Design review of a minibinder against cytochrome b562

The target is cytochrome b562 from Hydromonas duriensis.

Target sequence: MRPYLKQIPLVFALFFMALQAHAESPIRKGMKEIKIVSEDVLSSPNLESFQHNVLLFERLLDSASHEAYDGTPAEQYIYLDGMDELKQGMTEVHEAVAAKDVLAAKQAFKQLLNARHRYHHALGVSD

Starting binder sequence: DDDDDEEEDRQMRELARLFAEVEEARDSPEFEAKADRFERAFDRFRAQAKTPFFRRFLSRLRRYWDAFLRELLA

The predicted pose of the binder on its target:
Amino acid sequence: MRPYLKQIPLVFALFFMALQAHAESPIRKGMKEIKIVSEDVLSSPNLESFQHNVLLFERLLDSASHEAYDGTPAEQYIYLDGMDELKQGMTEVHEAVAAKDVLAAKQAFKQLLNARHRYHHALGVSD
Amino acid sequence: DDDDDEEEDRQMRELARLFAEVEEARDSPEFEAKADRFERAFDRFRAQAKTPFFRRFLSRLRRYWDAFLRELLA
């Protein structure tokens, strides 16, 4: 399936630049929140805390996946492929949680974070 | 190994760039040459792939490429 190429409307882009003088872009803010919650997921002391933090992480990831990525077709492919890889990684996390194996769940989550890092590096974006 | 990851990340970027060039050339006389360039780079990078992450990326990119060609040439 070919990725859809969309541009941020000019009016939205001008509004966005004005907000950037006083606030972060939605994508950059989302990346910061994802990083913070990722640390909380890994430091969860038990399965229940892990599940709560993973739910928050999933909500942030879903929100980020709806943001328009403004880049070249190459960058858009990498972004969309990254979203698909992360969705697959979350399935493995949920399977480990269902098996009540918090160590396996954390291991699956670490693999997901490694994948996210590789996609950020390929996009030229810092973690 | 970090060196392998860094090289493979550069190769991901290169393949995406070559794909985009093919898409831009879809109605030009340069299409076949650019498609050949993508396929040669893809085959070379697949033969060199070290990490499971990159092998999964290449597998998904191949499906995307095949779908692009199928839609274009149908």

All structures and binding effects described here are computed, and none has been observed in an experiment.

Variant 1 combines D5E in the binder's first helix with L61I in its third, and predicted binding is improved. Asp5 packs on the target's Arg118 and forms a salt bridge with it, whereas the longer Glu5 keeps only the packing. Ile61 rests on the target's Tyr77 as Leu61 does, but without the backbone hydrogen bond. These losses do not explain the gain. The pose also shifts, so the benefit may lie in the overall fit, and it cannot be assigned to either change alone. This variant becomes the baseline.

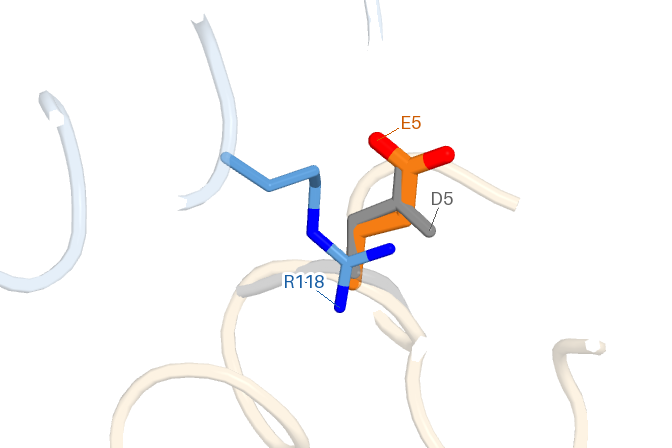
D5E near the target's Arg118, with the old binder laid onto the new pose; in close-ups the old side chain is gray, the new one orange and target residues blue. Here and below, any dashes link polar atoms that lie close in one sampled model; the text follows the consensus of the predictions, so the two can differ.

Variant 2 makes the change T51S, and by the model it is much more likely to bind. Thr51, in a binder loop, only grazes the target's Arg118, and Ser51 has no lasting contact with the target. Elsewhere, the backbone of the binder's Glu5 gains a hydrogen bond to Arg118. Serine keeps the hydroxyl of threonine but lacks its methyl group, so the smaller residue may let the binder settle more comfortably around that arginine. Ser51 joins the baseline.

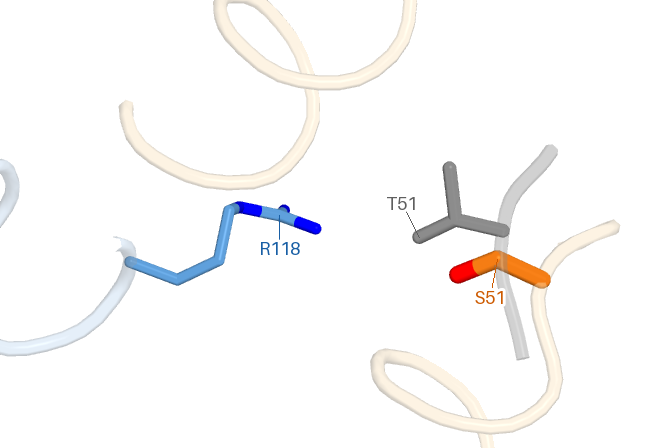
T51S beside the target's Arg118.

With D43E, in the binder's second helix, variant 3 leaves predicted binding essentially unchanged. Neither Asp43 nor Glu43 makes steady contact with the target. The change keeps the negative charge and adds only a methylene group, which seems to matter little away from the interface. The baseline keeps Asp43.

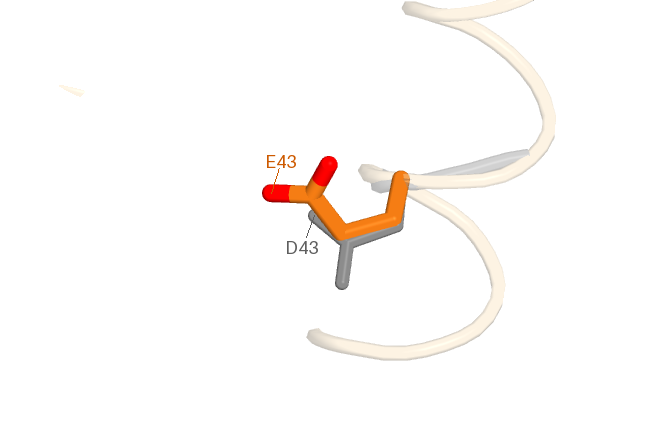
D43E, with no target residue close enough to be drawn.

Variant 4 pairs M12V with R13V, and predicted binding is sharply reduced. In the baseline, the binder's Met12 lies against the target's Tyr119, while Arg13 packs on the target's Ile78 and Ala122. The variant has no reliable pose from which to read new contacts. Valine probably lacks the reach of either long side chain, and two adjacent beta-branched residues may also weaken the first helix. Either change could be responsible, and neither is kept.

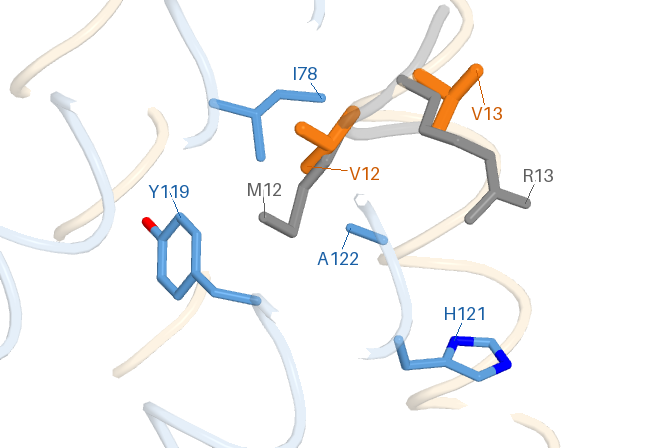
M12V and R13V laid onto the earlier pose, with the target's Ile78, Tyr119, His121 and Ala122.

D9Y and I61Y together make variant 5 far less likely to bind, by the model. The binder's Asp9 forms a salt bridge with the target's Arg118, and both packs on and hydrogen bonds to His121. Ile61 sits against the target's Tyr77. With the two tyrosines, the model cannot place the binder with confidence. Tyr9 gives up the charge that suits Arg118, and a large ring at either position may crowd the interface, though the two effects cannot be separated. The baseline stands.

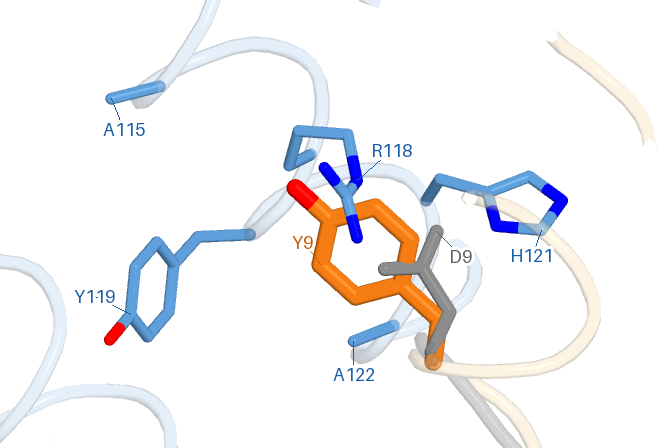
D9Y laid onto the earlier pose, among the target's Ala115, Arg118, Tyr119, His121 and Ala122.

Variant 6 carries E5Y and R60V, and predicted binding falls steeply. The binder's Glu5 meets the target's Arg118 through packing and a backbone hydrogen bond. Arg60 packs on and forms salt bridges with the target's Asp81 and Glu85, and hydrogen bonds to Tyr119. No dependable pose emerges for the variant. A short, uncharged valine can make none of those polar bonds, which makes R60V a plausible cause, but the bulk of Tyr5 may contribute. Both changes are dropped.

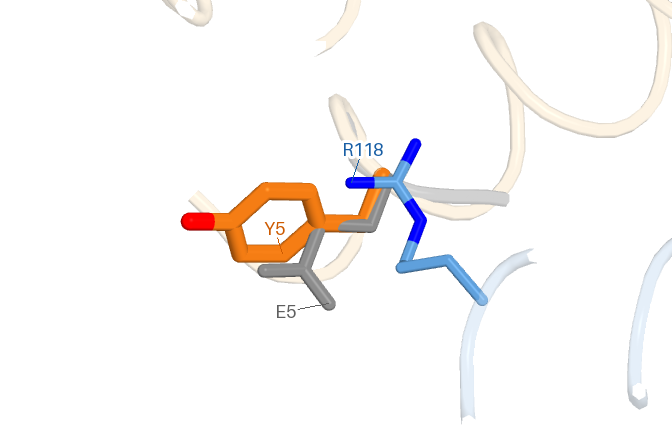
E5Y laid onto the earlier pose, next to the target's Arg118.

Variant 7 reverses a charge in the first helix with R17E, and predicted binding is improved. Arg17 only brushes the target's Ala74, while Glu17 packs against it. The binder's Arg13, one turn away, gives up its packing on the target's Ala122 and gains packing and a salt bridge with Glu75. The binder's Glu6 also comes to rest on the target's His121. Removing a neighboring positive charge may help Arg13 take up a position suited to Glu75. This variant is the new baseline.

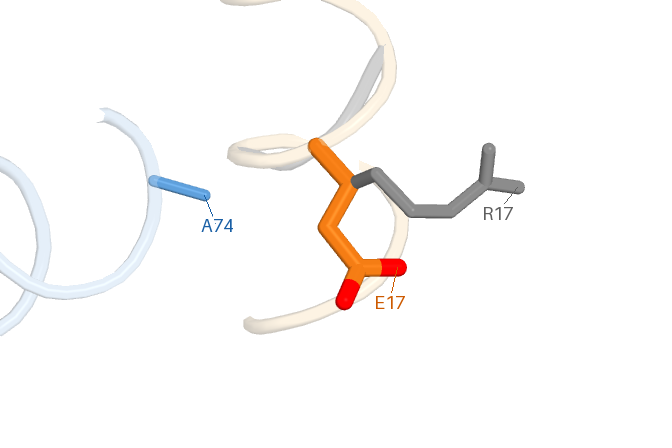
R17E and the target's Ala74, with the old binder laid onto the new pose.

The change in variant 8 is E32Q, which greatly reduces predicted binding. Glu32 lies in the binder's second helix and has no steady contact with the target, yet replacing its carboxylate with an amide leaves the model without a trustworthy pose. The contacts do not explain this. An effect on the binder's own fold or charge balance is possible but unproven. Glu32 stays.

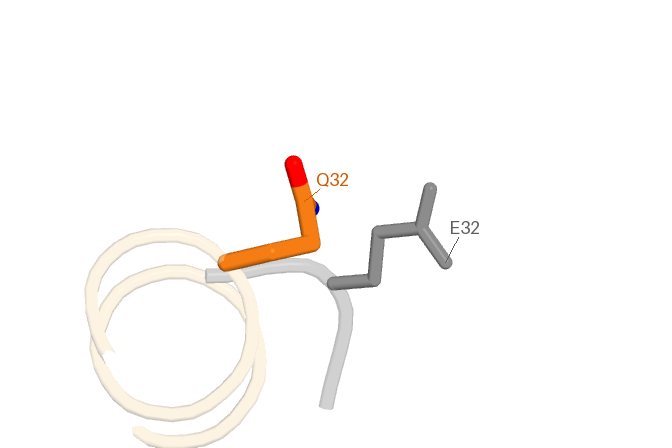
E32Q, with no target residue near enough to be shown.

Variant 9, with R13Q and F53R, is much less likely to bind according to the model. The binder's Arg13 packs on the target's Glu75 and Ile78, forms a salt bridge with Glu75 and hydrogen bonds to the backbone of Ala122. Phe53, in the third helix, lies against the target's Glu85, Ala115, Arg118 and Tyr119. The variant's pose is too uncertain to describe. Glutamine cannot keep the salt bridge, and Arg53 would replace a nonpolar ring with a positive charge close to Arg118. Either could be costly, and neither is carried forward.

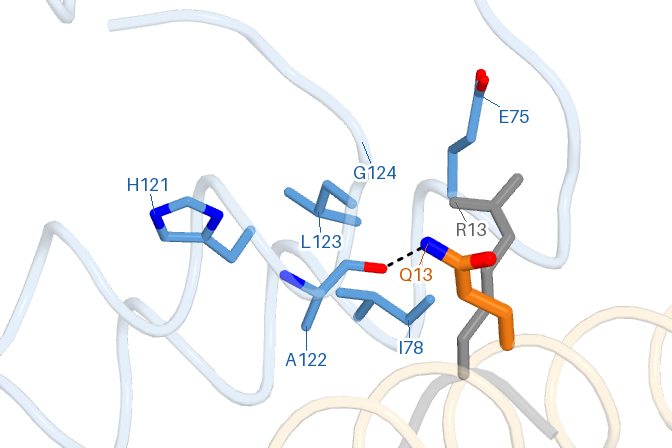
R13Q with the target's Glu75, Ile78, His121, Ala122, Leu123 and Gly124.

Variant 10 brings together F53Y and R63I, and predicted binding is again greatly reduced. The binder's Arg63 has no steady target contact, whereas Phe53 sits among the target's Glu85, Ala115, Arg118 and Tyr119. The model finds no convincing placement for the variant. Tyrosine adds only a hydroxyl, so the site may be too snug for it or unable to satisfy a polar group. R63I cannot be excused, however, since E32Q shows that a residue away from the interface can matter. The baseline is retained.

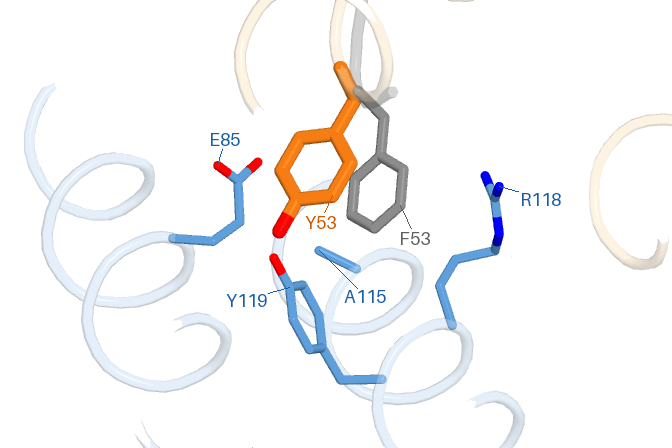
F53Y laid onto the earlier pose, among the target's Glu85, Ala115, Arg118 and Tyr119.

For variant 11, the changes are E5G and R56E, and the model rates binding as far less likely. The binder's Glu5 packs on the target's Arg118 and hydrogen bonds to it through the backbone, and Arg56 forms a salt bridge with the target's Glu85. The variant yields no reliable pose. Glu56 would face a like charge in place of a partner, while glycine removes the side chain at position 5 and tends to loosen a helix. Their shares of the loss are unknown, and both are set aside.

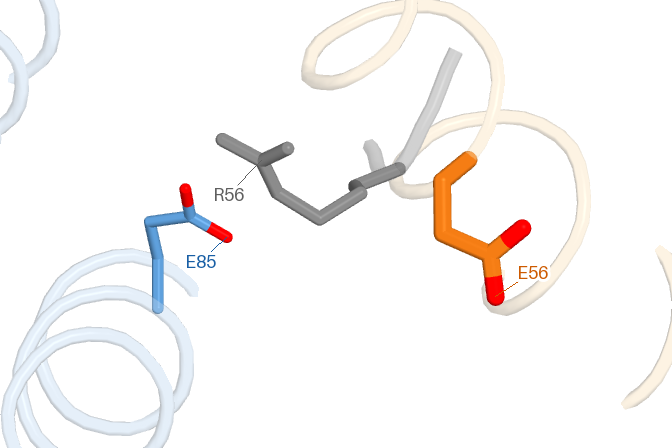
R56E laid onto the earlier pose, near the target's Glu85.

Variant 12 has I61V alone, and predicted binding drops by a wide margin. Val61 still packs on the target's Tyr77, as Ile61 does, and the binder's Ala20 even gains contact with the target's Pro73. The contacts therefore give no clear reason for the drop. Valine is one carbon smaller and may fill the space against Tyr77, or within the binder, less completely. A contact can evidently persist while the prediction worsens. Ile61 remains in the baseline.

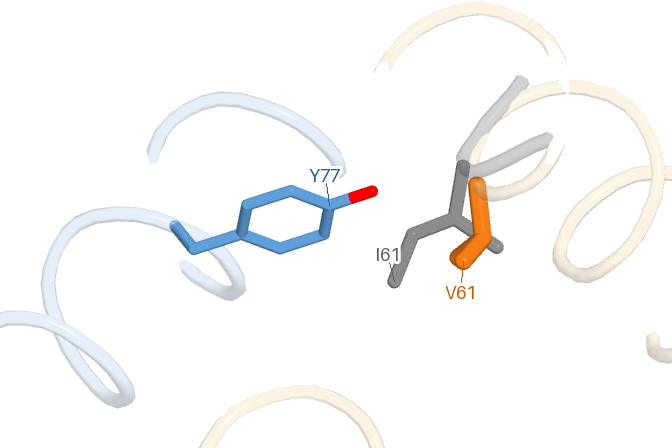
I61V against the target's Tyr77.

D9Q and A16R come together in variant 13, whose predicted binding is much reduced. The binder's Asp9 packs on the target's Arg118, His121 and Ala122, with a salt bridge to Arg118 and a hydrogen bond to His121. Ala16 fits against the target's Ala74 and Ile78. The model gives no firm pose for the variant. Glutamine can still hydrogen bond but lacks the charge, and arginine is probably too large and polar for a spot occupied by a methyl group. Neither change is isolated, and neither is adopted.

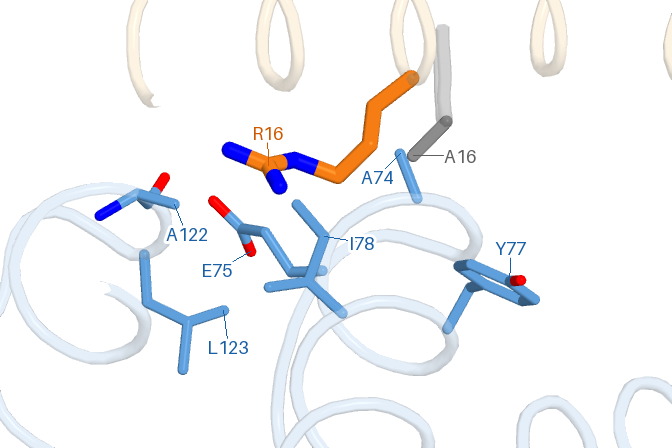
A16R laid onto the earlier pose, with the target's Ala74, Glu75, Tyr77, Ile78, Ala122 and Leu123.

Variant 14 introduces A67Y, and by the model it is about as likely to bind as the baseline. Ala67, in the binder's third helix, has no steady contact with the target, and the much larger Tyr67 makes none either. There seems to be room for a ring here but no stable partner for it. Ala67 is kept.

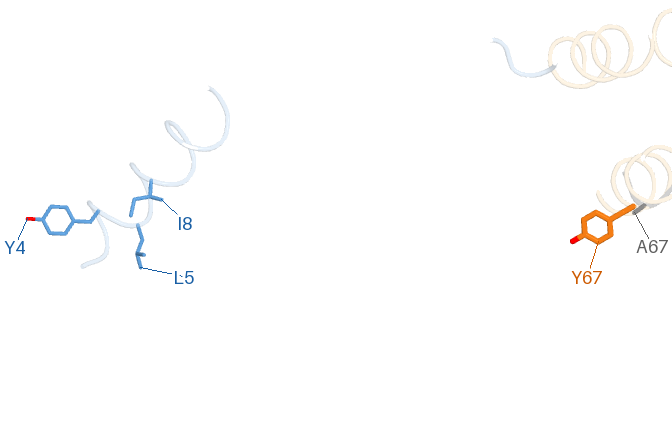
A67Y with the target's Tyr4, Leu5 and Ile8.

With R70M in variant 15, predicted binding stays roughly where it is. Position 70 lies near the end of the binder's third helix, and neither arginine nor methionine engages the target consistently. Trading this charge for a nonpolar chain appears to neither cost nor add anything at the interface. The baseline keeps Arg70.

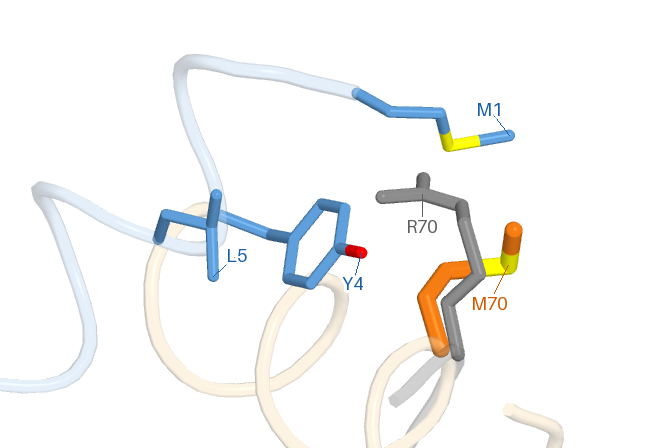
R70M with the target's Met1, Tyr4 and Leu5.

Variant 16 makes the change Y64M, and predicted binding is about unchanged. The binder's Tyr64 packs on the target's Ile8 and Tyr77, while Met64 keeps only the contact with Tyr77. This suggests that the ring, its hydroxyl and the contact with Ile8 are dispensable when a flexible nonpolar chain still reaches Tyr77. With nothing gained, Tyr64 stays.

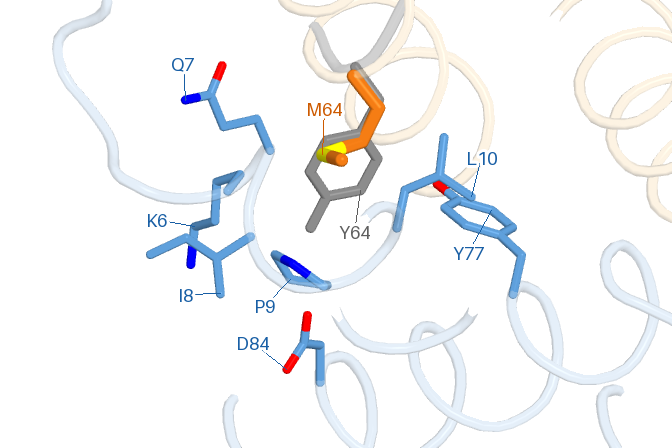
Y64M with the target's Lys6, Gln7, Ile8, Pro9, Leu10, Tyr77 and Asp84.

Variant 17 combines R13D with Y64L and is far less likely to bind, by the model. In the baseline, Arg13 engages the target's Glu75, Ile78 and Ala122 backbone, and Tyr64 packs on the target's Ile8 and Tyr77. The variant cannot be placed with confidence. Aspartate is short and would bring a negative charge toward Glu75. Since position 64 tolerates methionine, R13D is the likelier cause, although branched leucine is not tested alone. Neither change is kept.

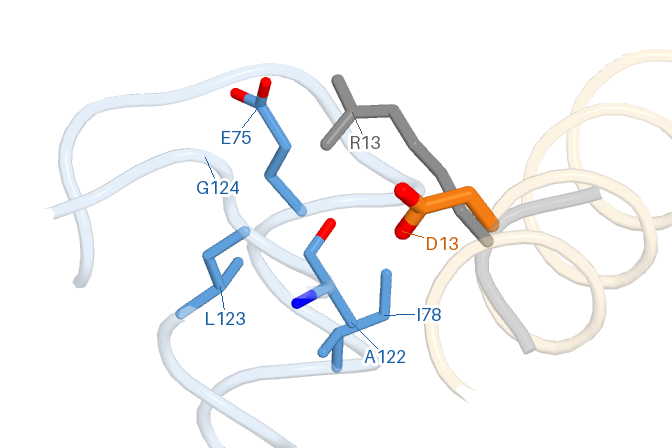
R13D laid onto the earlier pose, with the target's Glu75, Ile78, Ala122, Leu123 and Gly124.

The best design overall is variant 7, which carries D5E, R17E, T51S and L61I. The model places it with confidence and rates it much more likely to bind than the starting design.

Final binder sequence: DDDDEEEEDRQMRELAELFAEVEEARDSPEFEAKADRFERAFDRFRAQAKSPFFRRFLSRIRRYWDAFLRELLA

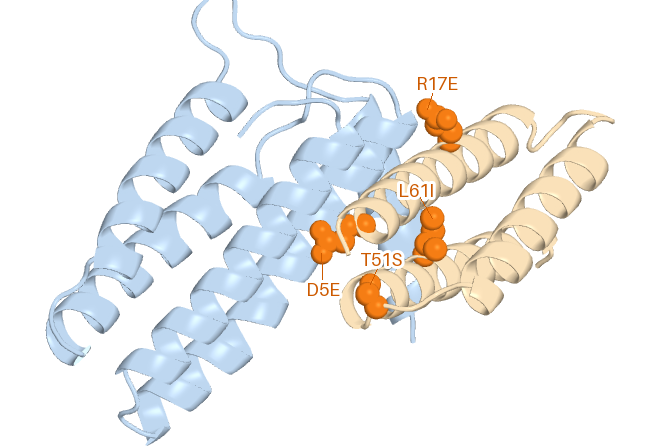
The whole final complex, with the target pale blue, the binder pale orange and the side chains that differ from the start as orange spheres.

For this target, the predictions favor a binder whose first and third helices present matching charges around a nonpolar center. Acidic Glu8 and Asp9 pair with the target's Arg118, on which Glu5 also packs, while Glu6 and Asp9 meet the target's His121. Long, basic side chains suit the target's acidic residues, with Arg13 reaching Glu75, Arg56 reaching Glu85, and Arg60 reaching both Asp81 and Glu85. In the center, the binder's Met12 and Phe53 cover the target's Tyr119, a small Ala16 fits against Ala74 and Ile78, and Phe57, Ile61 and Tyr64 gather on Tyr77. Single changes support serine over threonine at binder position 51, glutamate over arginine at 17 and isoleucine over valine at 61, and show that methionine can serve at 64.

The predictions argue against shrinking the binder's Ile61 or neutralizing Glu32, even though the latter makes no steady target contact. They also discourage removing or reversing the charges at binder positions 9, 13, 56 and 60, shortening Met12, enlarging Ala16, or putting a polar group at 53, though that evidence comes entirely from paired changes. The substitutions tried at 43, 67 and 70 are tolerated but bring no predicted gain.